# Antibody recognition of a loop and helix in an ACB domain protein

Target, an ACB domain-containing protein from Metakinetoplastina: MSSAQFEAATEFVRSLPKDGPVQLTDAEKLQFYALFKQATEGPVTDPQPWAVQLEKRSKWDARKAISDMSKEDAMKKYVELLVEKTANTANPWKPPQ

Starting antibody Fv: VH: QVQLQQWGAGLLKPSETLSLTCAVYGGSLSDSDWSWIRQPPGKGLEWIGEITPNGIANYNPSLKSRVTMSVDTSKNQFSLKVSSVTAADTAVYFCARLQGDDLLLDVWGKGTTVTVSS VL: QSVLTQPPSASGTPGQRVSISCSGSSSILGDNFVWWYQQLPGTAPKLLIFLNNKRPSGVPDRFSGSKSGTSASLAISGLRSEDEADYYCAAVDTSIDVLVFGTGTKVTVL

The predicted pose of the binder on its target:
Amino acid sequence: MSSAQFEAATEFVRSLPKDGPVQLTDAEKLQFYALFKQATEGPVTDPQPWAVQLEKRSKWDARKAISDMSKEDAMKKYVELLVEKTANTANPWKPPQ
Amino acid sequence: QVQLQQWGAGLLKPSETLSLTCAVYGGSLSDSDWSWIRQPPGKGLEWIGEITPNGIANYNPSLKSRVTMSVDTSKNQFSLKVSSVTAADTAVYFCARLQGDDLLLDVWGKGTTVTVSS
Amino acid sequence: QSVLTQPPSASGTPGQRVSISCSGSSSILGDNFVWWYQQLPGTAPKLLIFLNNKRPSGVPDRFSGSKSGTSASLAISGLRSEDEADYYCAAVDTSIDVLVFGTGTKVTVL
């Protein structure tokens, strides 16, 4: 079930060890964040933060870029991204059946 | 390679309105936020504010009541107005590209010297 | 009104290392990043260091930045005559969403 796979994927990302075999870049962390918010809350509705609000602005921009994506597609993309980003590590992740 | 070209009136009398324009070349105004910075003679830099491509502005509180920024997307330009100028507004004024992420003010115009007569 | 304090001047001879401090309150320099700008005489400022210690393309590696707590530092190793300029730190005061520049440091090459 797509929703169950999404929940398992979010738990895996949330539980990643800081010094483990899976290391996400800041850009990859933003992708997972944006897909999670799109999947759980839908398109961003907050006003665009100021450019000087650096972290808030980066998060808003990442969500805005995928605001046309359905919740179901965002869940699917989140799962697919995790499979992709862990595939060539010492700790690959696969969605549960 | 984004480049900025700026212009405007360089000599004003007290109480007049300063008006400066900055044109964006080698990129789109819609791709970034934009900023104005000023530097009084022999002094440091003061951030005036930022404006989004959609025309939403955030101003330094020290100037907020007198400052208006605007964008003209059809001309790929953005502008600064400072009302009710005094000698304290004498400075070199710079336009700049404001990146919301890593680089902040990474591309600058060459500056426009504005003198407010006493 | 947030202030980033820098020494007004620093000097060295060619080949020496010069360091410039930038200090401020925890509200502006606590967990916030620092940028550094170089302003050669009669020119616009140029981005020199971003996110505390990173160099944009084209900035020589003899320029380096660091930050610890409410203090940041720019170091120029192998000082050259073309490094004679004004240097400004910058940071965002997140309590009021304002970009603040430091008081500036004039570097003189003796």

The site comprises a target loop, Gln48 to Gln53, and the adjoining helix bearing Leu54, Arg57, Ser58 and Asp61. Target residues have no prefix, while H: and L: mark the antibody's heavy and light chains, each numbered sequentially. All structures and binding effects here are inferred by computation, not observed.

At the start, H:Glu50 lies against Trp50, Ala51 and Val52 and hydrogen-bonds to the Ala51 backbone. H:Asp33 forms a salt bridge with Arg57 and, like H:Leu98, touches Ala51. H:Ile56 and H:Asn58 rest on Trp50. In the light chain, L:Val92 meets Val52, L:Trp35 meets Leu54, and L:Asp97 hydrogen-bonds to Gln53. Each mutant is made from and compared with the running best, initially this design.

## 1. Positions H:100 and L:97

Predicted affinity following H:Gly100→Ser/L:Asp97→Glu turns out essentially unchanged. Serine in CDR-H3 rests against Ala51 and Arg57, which glycine only grazes, while the longer glutamate touches Gln53 without the hydrogen bond. Gain and loss may cancel, and neither replacement is kept.

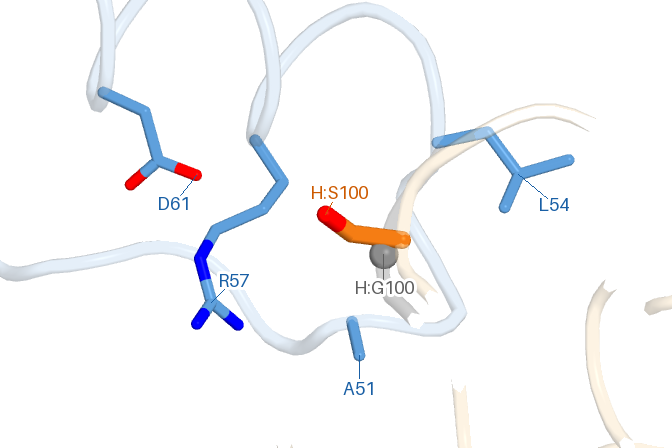
H:Gly100→Ser near Ala51, Leu54 and Arg57, with the old residue gray, the new one orange and target residues blue. These views use one predicted model apiece and draw its polar contacts as dashes; the description keeps to bonds found in a majority of the models.

## 2. Positions H:33, H:50 and H:52

Following H:Asp33→Gly/H:Glu50→Tyr/H:Thr52→Ser, modelled binding is greatly reduced, and no reliable complex emerges. H:Thr52 only brushes Gln48, so the likelier cause is removal of the two carboxylates that hold Arg57 and the Ala51 backbone.

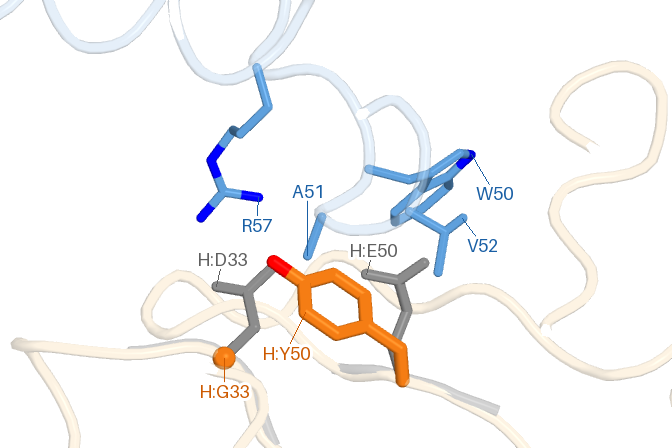
H:Asp33→Gly/H:Glu50→Tyr overlaid on the earlier pose, beside Trp50, Ala51, Val52 and Arg57.

## 3. Positions H:50 and L:97

With H:Glu50→Gly/L:Asp97→Thr, the computed hold on the target is far looser. The antibody cannot be placed with confidence. Glycine offers neither the packing nor the hydrogen-bonding side chain of H:Glu50, and threonine may also forfeit the bond to Gln53.

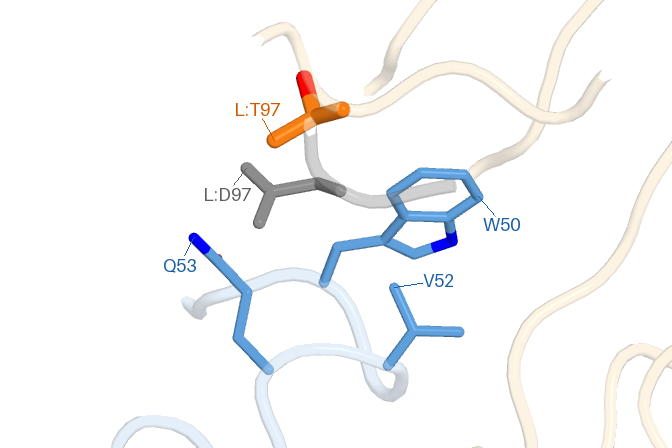
L:Asp97→Thr with Trp50, Val52 and Gln53.

## 4. Positions H:33 and H:50

H:Asp33→Thr/H:Glu50→Asp is predicted to lower affinity sharply, leaving the binding geometry uncertain. Threonine cannot form a salt bridge with Arg57. Aspartate keeps the charge at H:50 but, being one methylene shorter, may fail to reach the loop backbone.

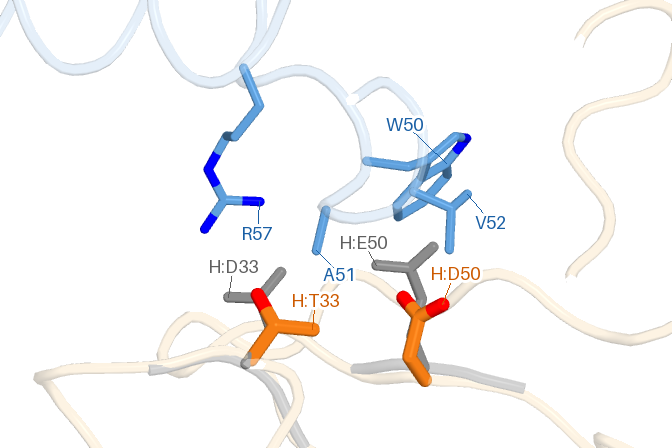
H:Asp33→Thr/H:Glu50→Asp overlaid on the earlier pose, near Trp50, Ala51, Val52 and Arg57.

## 5. Position H:58

Computed affinity following H:Asn58→Tyr comes out about the same. Tyrosine lies against Trp50 as asparagine does, and H:Glu50 gains a hydrogen bond to the Val52 backbone. An aromatic partner for the indole brings no evident advantage, and the starting design remains the running best.

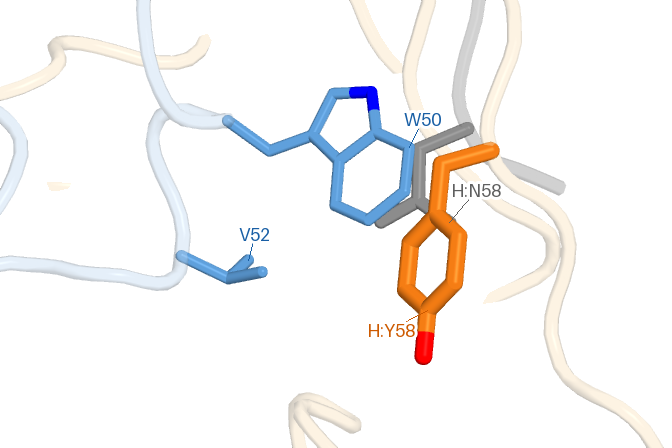
H:Asn58→Tyr beside Trp50 and Val52.

## 6. Positions H:56 and H:100

Following H:Ile56→Leu/H:Gly100→Trp, predicted binding is reduced, with no dependable structure to inspect. Leucine reshapes a side chain that touches Trp50. H:Gly100 sits close to Ala51, Leu54, Arg57 and Ser58, where an indole may not fit, although the two effects cannot be separated.

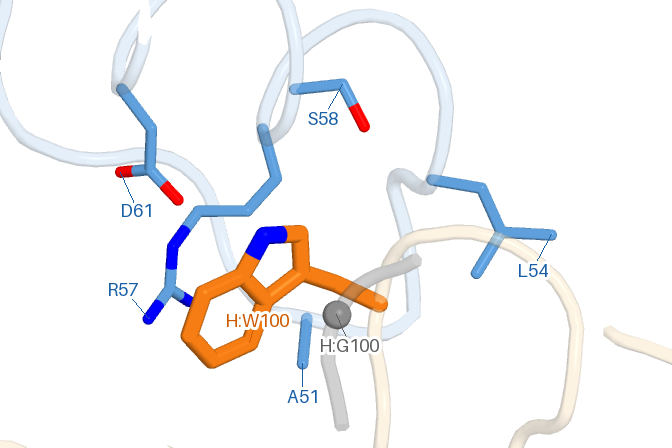
H:Gly100→Trp with Ala51, Leu54, Arg57, Ser58 and Asp61.

## 7. Positions H:33, H:57 and L:92

The change is H:Asp33→Glu/H:Ala57→Leu/L:Val92→Tyr, and the modelled hold is much looser. No trustworthy pose results. All three side chains grow: glutamate may misalign the Arg57 salt bridge, tyrosine may crowd Val52, and leucine adds bulk where alanine only skims Trp50.

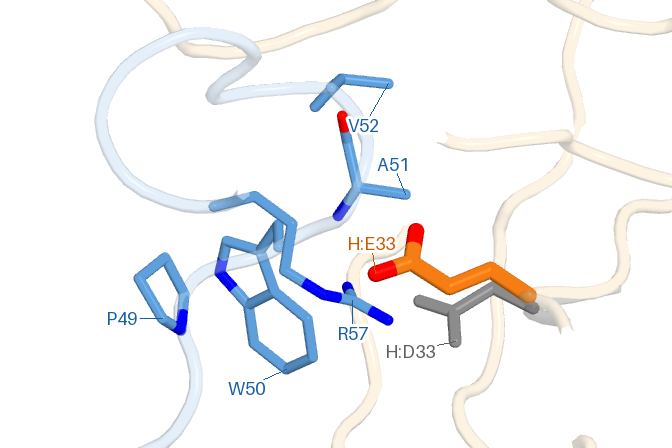
H:Asp33→Glu superimposed on the earlier pose, with the Pro49 to Val52 segment and Arg57.

## 8. Positions H:58 and H:100

H:Asn58→Val/H:Gly100→Phe lowers the expected affinity greatly, and the complex is poorly defined. Valine changes a neighbour of Trp50, while phenylalanine again puts a large ring where glycine approaches the helix. Crowding at H:100 would explain both this result and that of mutant 6.

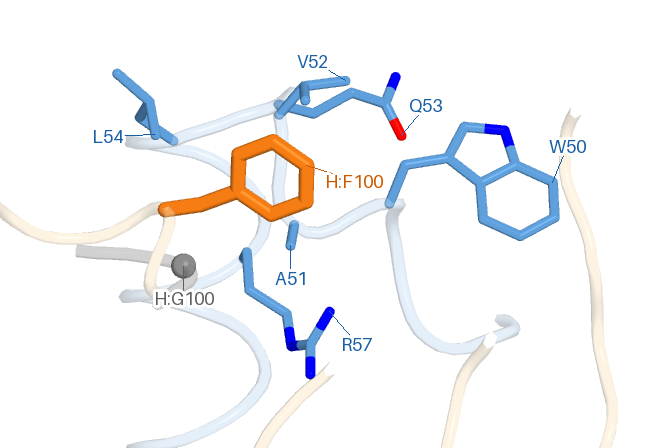
H:Gly100→Phe superimposed on the earlier pose, with the Trp50 to Leu54 segment and Arg57.

## 9. Positions H:57, H:98 and L:99

Predicted affinity following H:Ala57→Gly/H:Leu98→Asp/L:Leu99→Asp turns out far lower, without a credible pose. In the running best, H:Leu98 contacts Ala51 and L:Leu99 lies at the edge of Val52. Carboxylates beside these nonpolar residues would probably shed water without compensation, and glycine may also loosen CDR-H2.

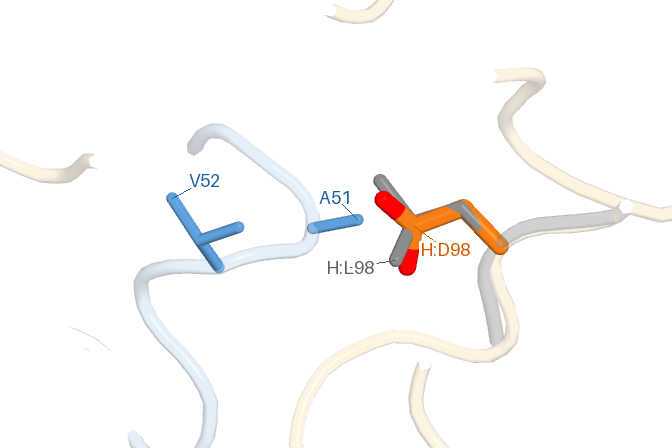
H:Leu98→Asp overlaid on the earlier pose, next to Ala51 and Val52.

## 10. Positions H:50, H:98 and H:100

Following H:Glu50→Lys/H:Leu98→Arg/H:Gly100→Leu, computed binding is severely reduced, and the docking is unresolved. Lysine cannot accept the backbone hydrogen bond from Ala51, arginine brings charge to a nonpolar contact, and leucine adds bulk near the helix. Any of these could contribute.

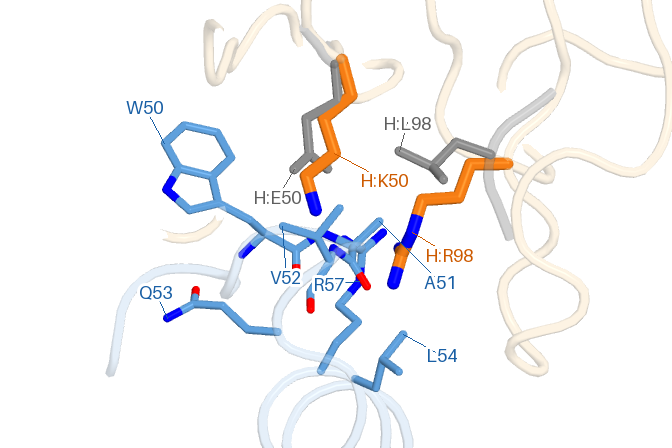
H:Glu50→Lys/H:Leu98→Arg overlaid on the earlier pose, with the Trp50 to Leu54 segment and Arg57.

## 11. Positions H:58 and H:101

With H:Asn58→Met/H:Asp101→Ser, the predicted hold is tighter. Methionine keeps the Trp50 contact, and H:Thr52 now joins it there. Serine, like the aspartate before it, hardly meets the helix, but removing a negative charge in the vicinity of Asp61 may help. Neither replacement can be credited alone, and both enter the running best.

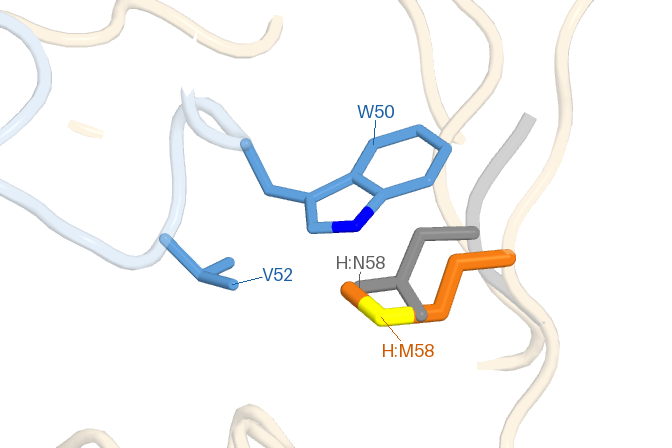
H:Asn58→Met beside Trp50 and Val52.

## 12. Positions H:100 and L:99

H:Gly100→Ser/L:Leu99→Ile leaves modelled affinity about where it is. Serine settles against Ala51 and Arg57, its backbone hydrogen-bonds to Ser58, and isoleucine makes fuller contact with Val52. The contacts do not explain why no benefit follows, and the mutant is set aside.

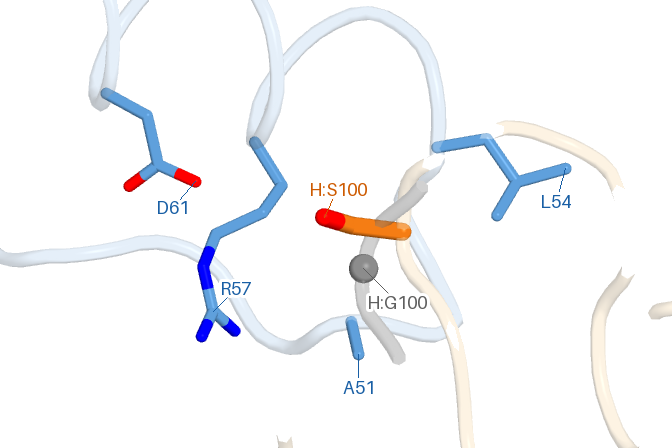
H:Gly100→Ser with Ala51, Leu54, Arg57 and Asp61.

## 13. Position H:33

Expected affinity following H:Asp33→Val turns out lower. Valine still touches Ala51, but the Arg57 salt bridge disappears, as does the packing of H:Thr52 against Trp50. A new bond from H:Glu50 to the Val52 backbone does not compensate. This single replacement suggests that the charge at H:33 matters.

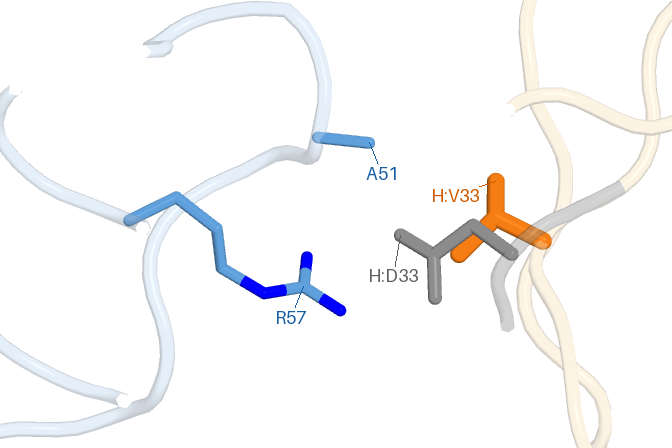
H:Asp33→Val beside Ala51 and Arg57.

## 14. Positions H:52, H:58 and H:98

Following H:Thr52→Val/H:Met58→Val/H:Leu98→Thr, predicted binding is largely unaltered. Both valines maintain contact with Trp50, whereas threonine scarcely reaches Ala51. H:Asp33 trades its Ala51 packing for hydrogen bonds to Gln48 and the Ala51 backbone, H:Glu50 bonds to the Val52 backbone, and L:Asp97 loses its packing against Gln53. Polar gains may offset lost packing, and the running best stands.

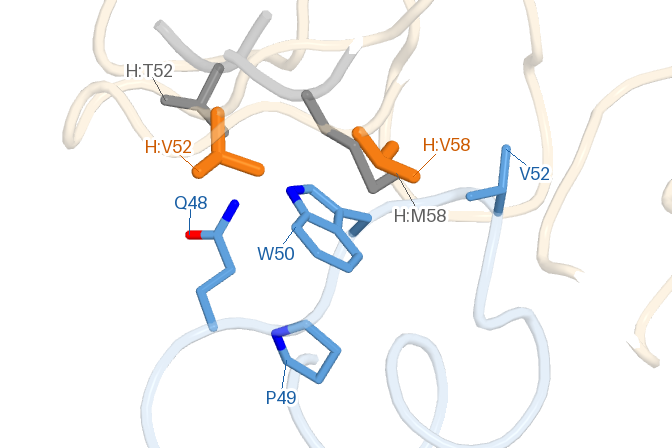
H:Thr52→Val/H:Met58→Val with Gln48, Pro49, Trp50 and Val52.

## 15. Position H:52

The change is H:Thr52→Lys, and the computed hold is tighter. Lysine preserves the Trp50 contact and adds a hydrogen bond to the Gln48 backbone. Its length probably explains the gain, since the methylenes can lie along the indole while the amino group reaches a carbonyl. This mutant becomes the running best.

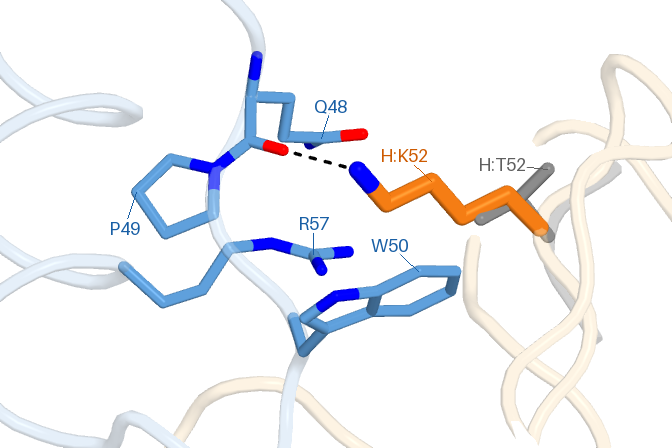
H:Thr52→Lys with Gln48, Pro49, Trp50 and Arg57.

## 16. Positions H:56 and L:33

H:Ile56→Ser/L:Phe33→Tyr keeps predicted affinity roughly unchanged. Serine still meets Trp50, suggesting that H:56 needs no large hydrophobic group. Neither ring at L:33 makes a persistent target contact in this comparison. The pair is not carried forward.

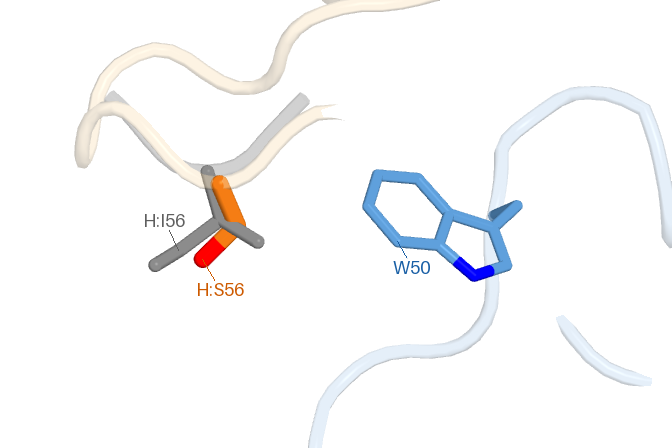
H:Ile56→Ser beside Trp50.

## 17. Positions H:56, H:58 and H:102

Modelled affinity following H:Ile56→Ser/H:Met58→Asn/H:Asp102→Leu turns out higher. Serine and the restored asparagine both contact Trp50, and leucine grazes Leu54 where aspartate has no steady partner. H:Ser101 gains a hydrogen bond to Asp61, H:Glu50 gains one to the Val52 backbone, and H:Lys52 leans on Gln48. Packing is lost between H:Asp33 and Ala51 and between L:Asp97 and Gln53.

Removing another CDR-H3 carboxylate may ease the approach to Asp61, though no mutant isolates this effect. All three replacements pass into the running best.

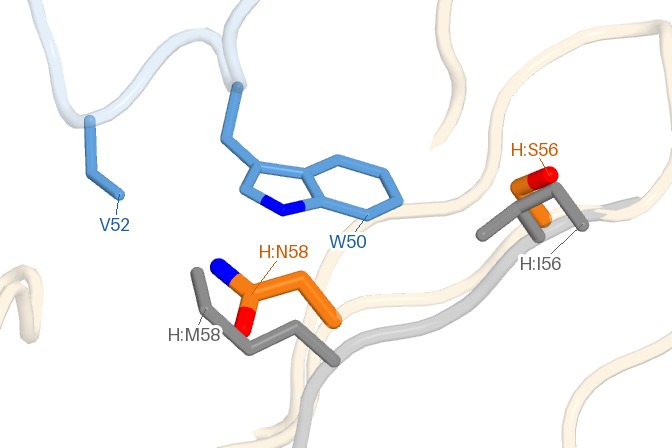
H:Ile56→Ser/H:Met58→Asn beside Trp50 and Val52.

## 18. Positions H:57, H:58 and L:92

Following H:Ala57→Phe/H:Asn58→Val/L:Val92→Met, predicted binding is greatly reduced. Phenylalanine only skims Trp50, valine keeps its contact there, and methionine extends from Val52 to Gln53. H:Leu98 and H:Leu104 gain contacts with Val52 and Leu54 respectively. However, H:Ser56 loses its packing against Trp50, H:Leu103 its packing against Ala51, and H:Ser101 its bond to Asp61, while H:Lys52 comes near the like-charged Arg57. The added bulk may shift the interface unfavorably, and the mutant is dropped.

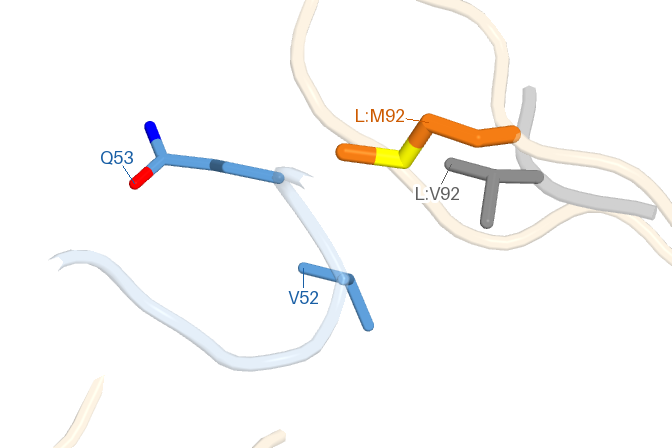
L:Val92→Met beside Val52 and Gln53.

## The resulting design

The overall best is mutant 17: VH: QVQLQQWGAGLLKPSETLSLTCAVYGGSLSDSDWSWIRQPPGKGLEWIGEIKPNGSANYNPSLKSRVTMSVDTSKNQFSLKVSSVTAADTAVYFCARLQGSLLLLDVWGKGTTVTVSS VL: QSVLTQPPSASGTPGQRVSISCSGSSSILGDNFVWWYQQLPGTAPKLLIFLNNKRPSGVPDRFSGSKSGTSASLAISGLRSEDEADYYCAAVDTSIDVLVFGTGTKVTVL

It differs from the start by H:Thr52→Lys/H:Ile56→Ser/H:Asp101→Ser/H:Asp102→Leu. It is predicted to bind far better, with moderate confidence in the modelled interface.

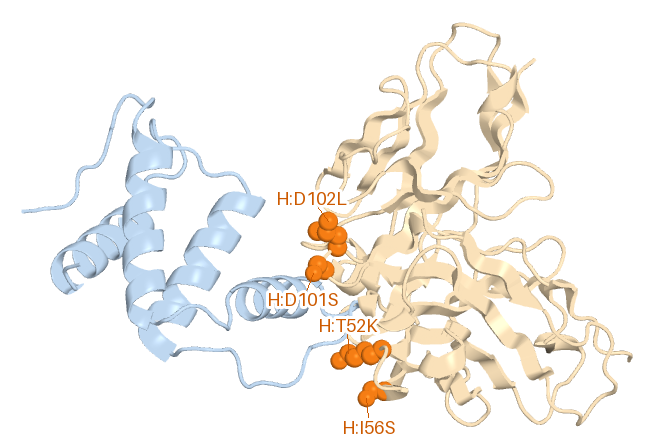
The whole final complex, with the target pale blue, the antibody pale orange and side chains that differ from the start as orange spheres.

## What the target asks of a binder

The predictions favor two acidic anchors: aspartate at H:33 to pair with Arg57, and glutamate at H:50 to bond to the backbone of Ala51 and Val52. Every mutant that alters either fares worse, including combinations with like-charged replacements. Lysine at H:52 extends backbone recognition to Gln48.

Around these anchors, the models favor nonpolar cover. H:Leu98 and H:Leu103 meet Ala51; H:Trp47, H:Leu103 and L:Val92 surround Val52; and the rings of L:Phe33 and L:Trp35 meet Leu54. Trp50 accepts varied partners at H:56 and H:58, where small polar residues suffice. Facing the helix, the preference is for glycine or serine at H:100 and apparently for uncharged residues at H:101 and H:102, with H:Ser101 bonding to Asp61.

The features to avoid, each inferred from mutants with several replacements, are bulk at H:100, larger side chains at H:57 and L:92 together, and charge of either sign at H:98.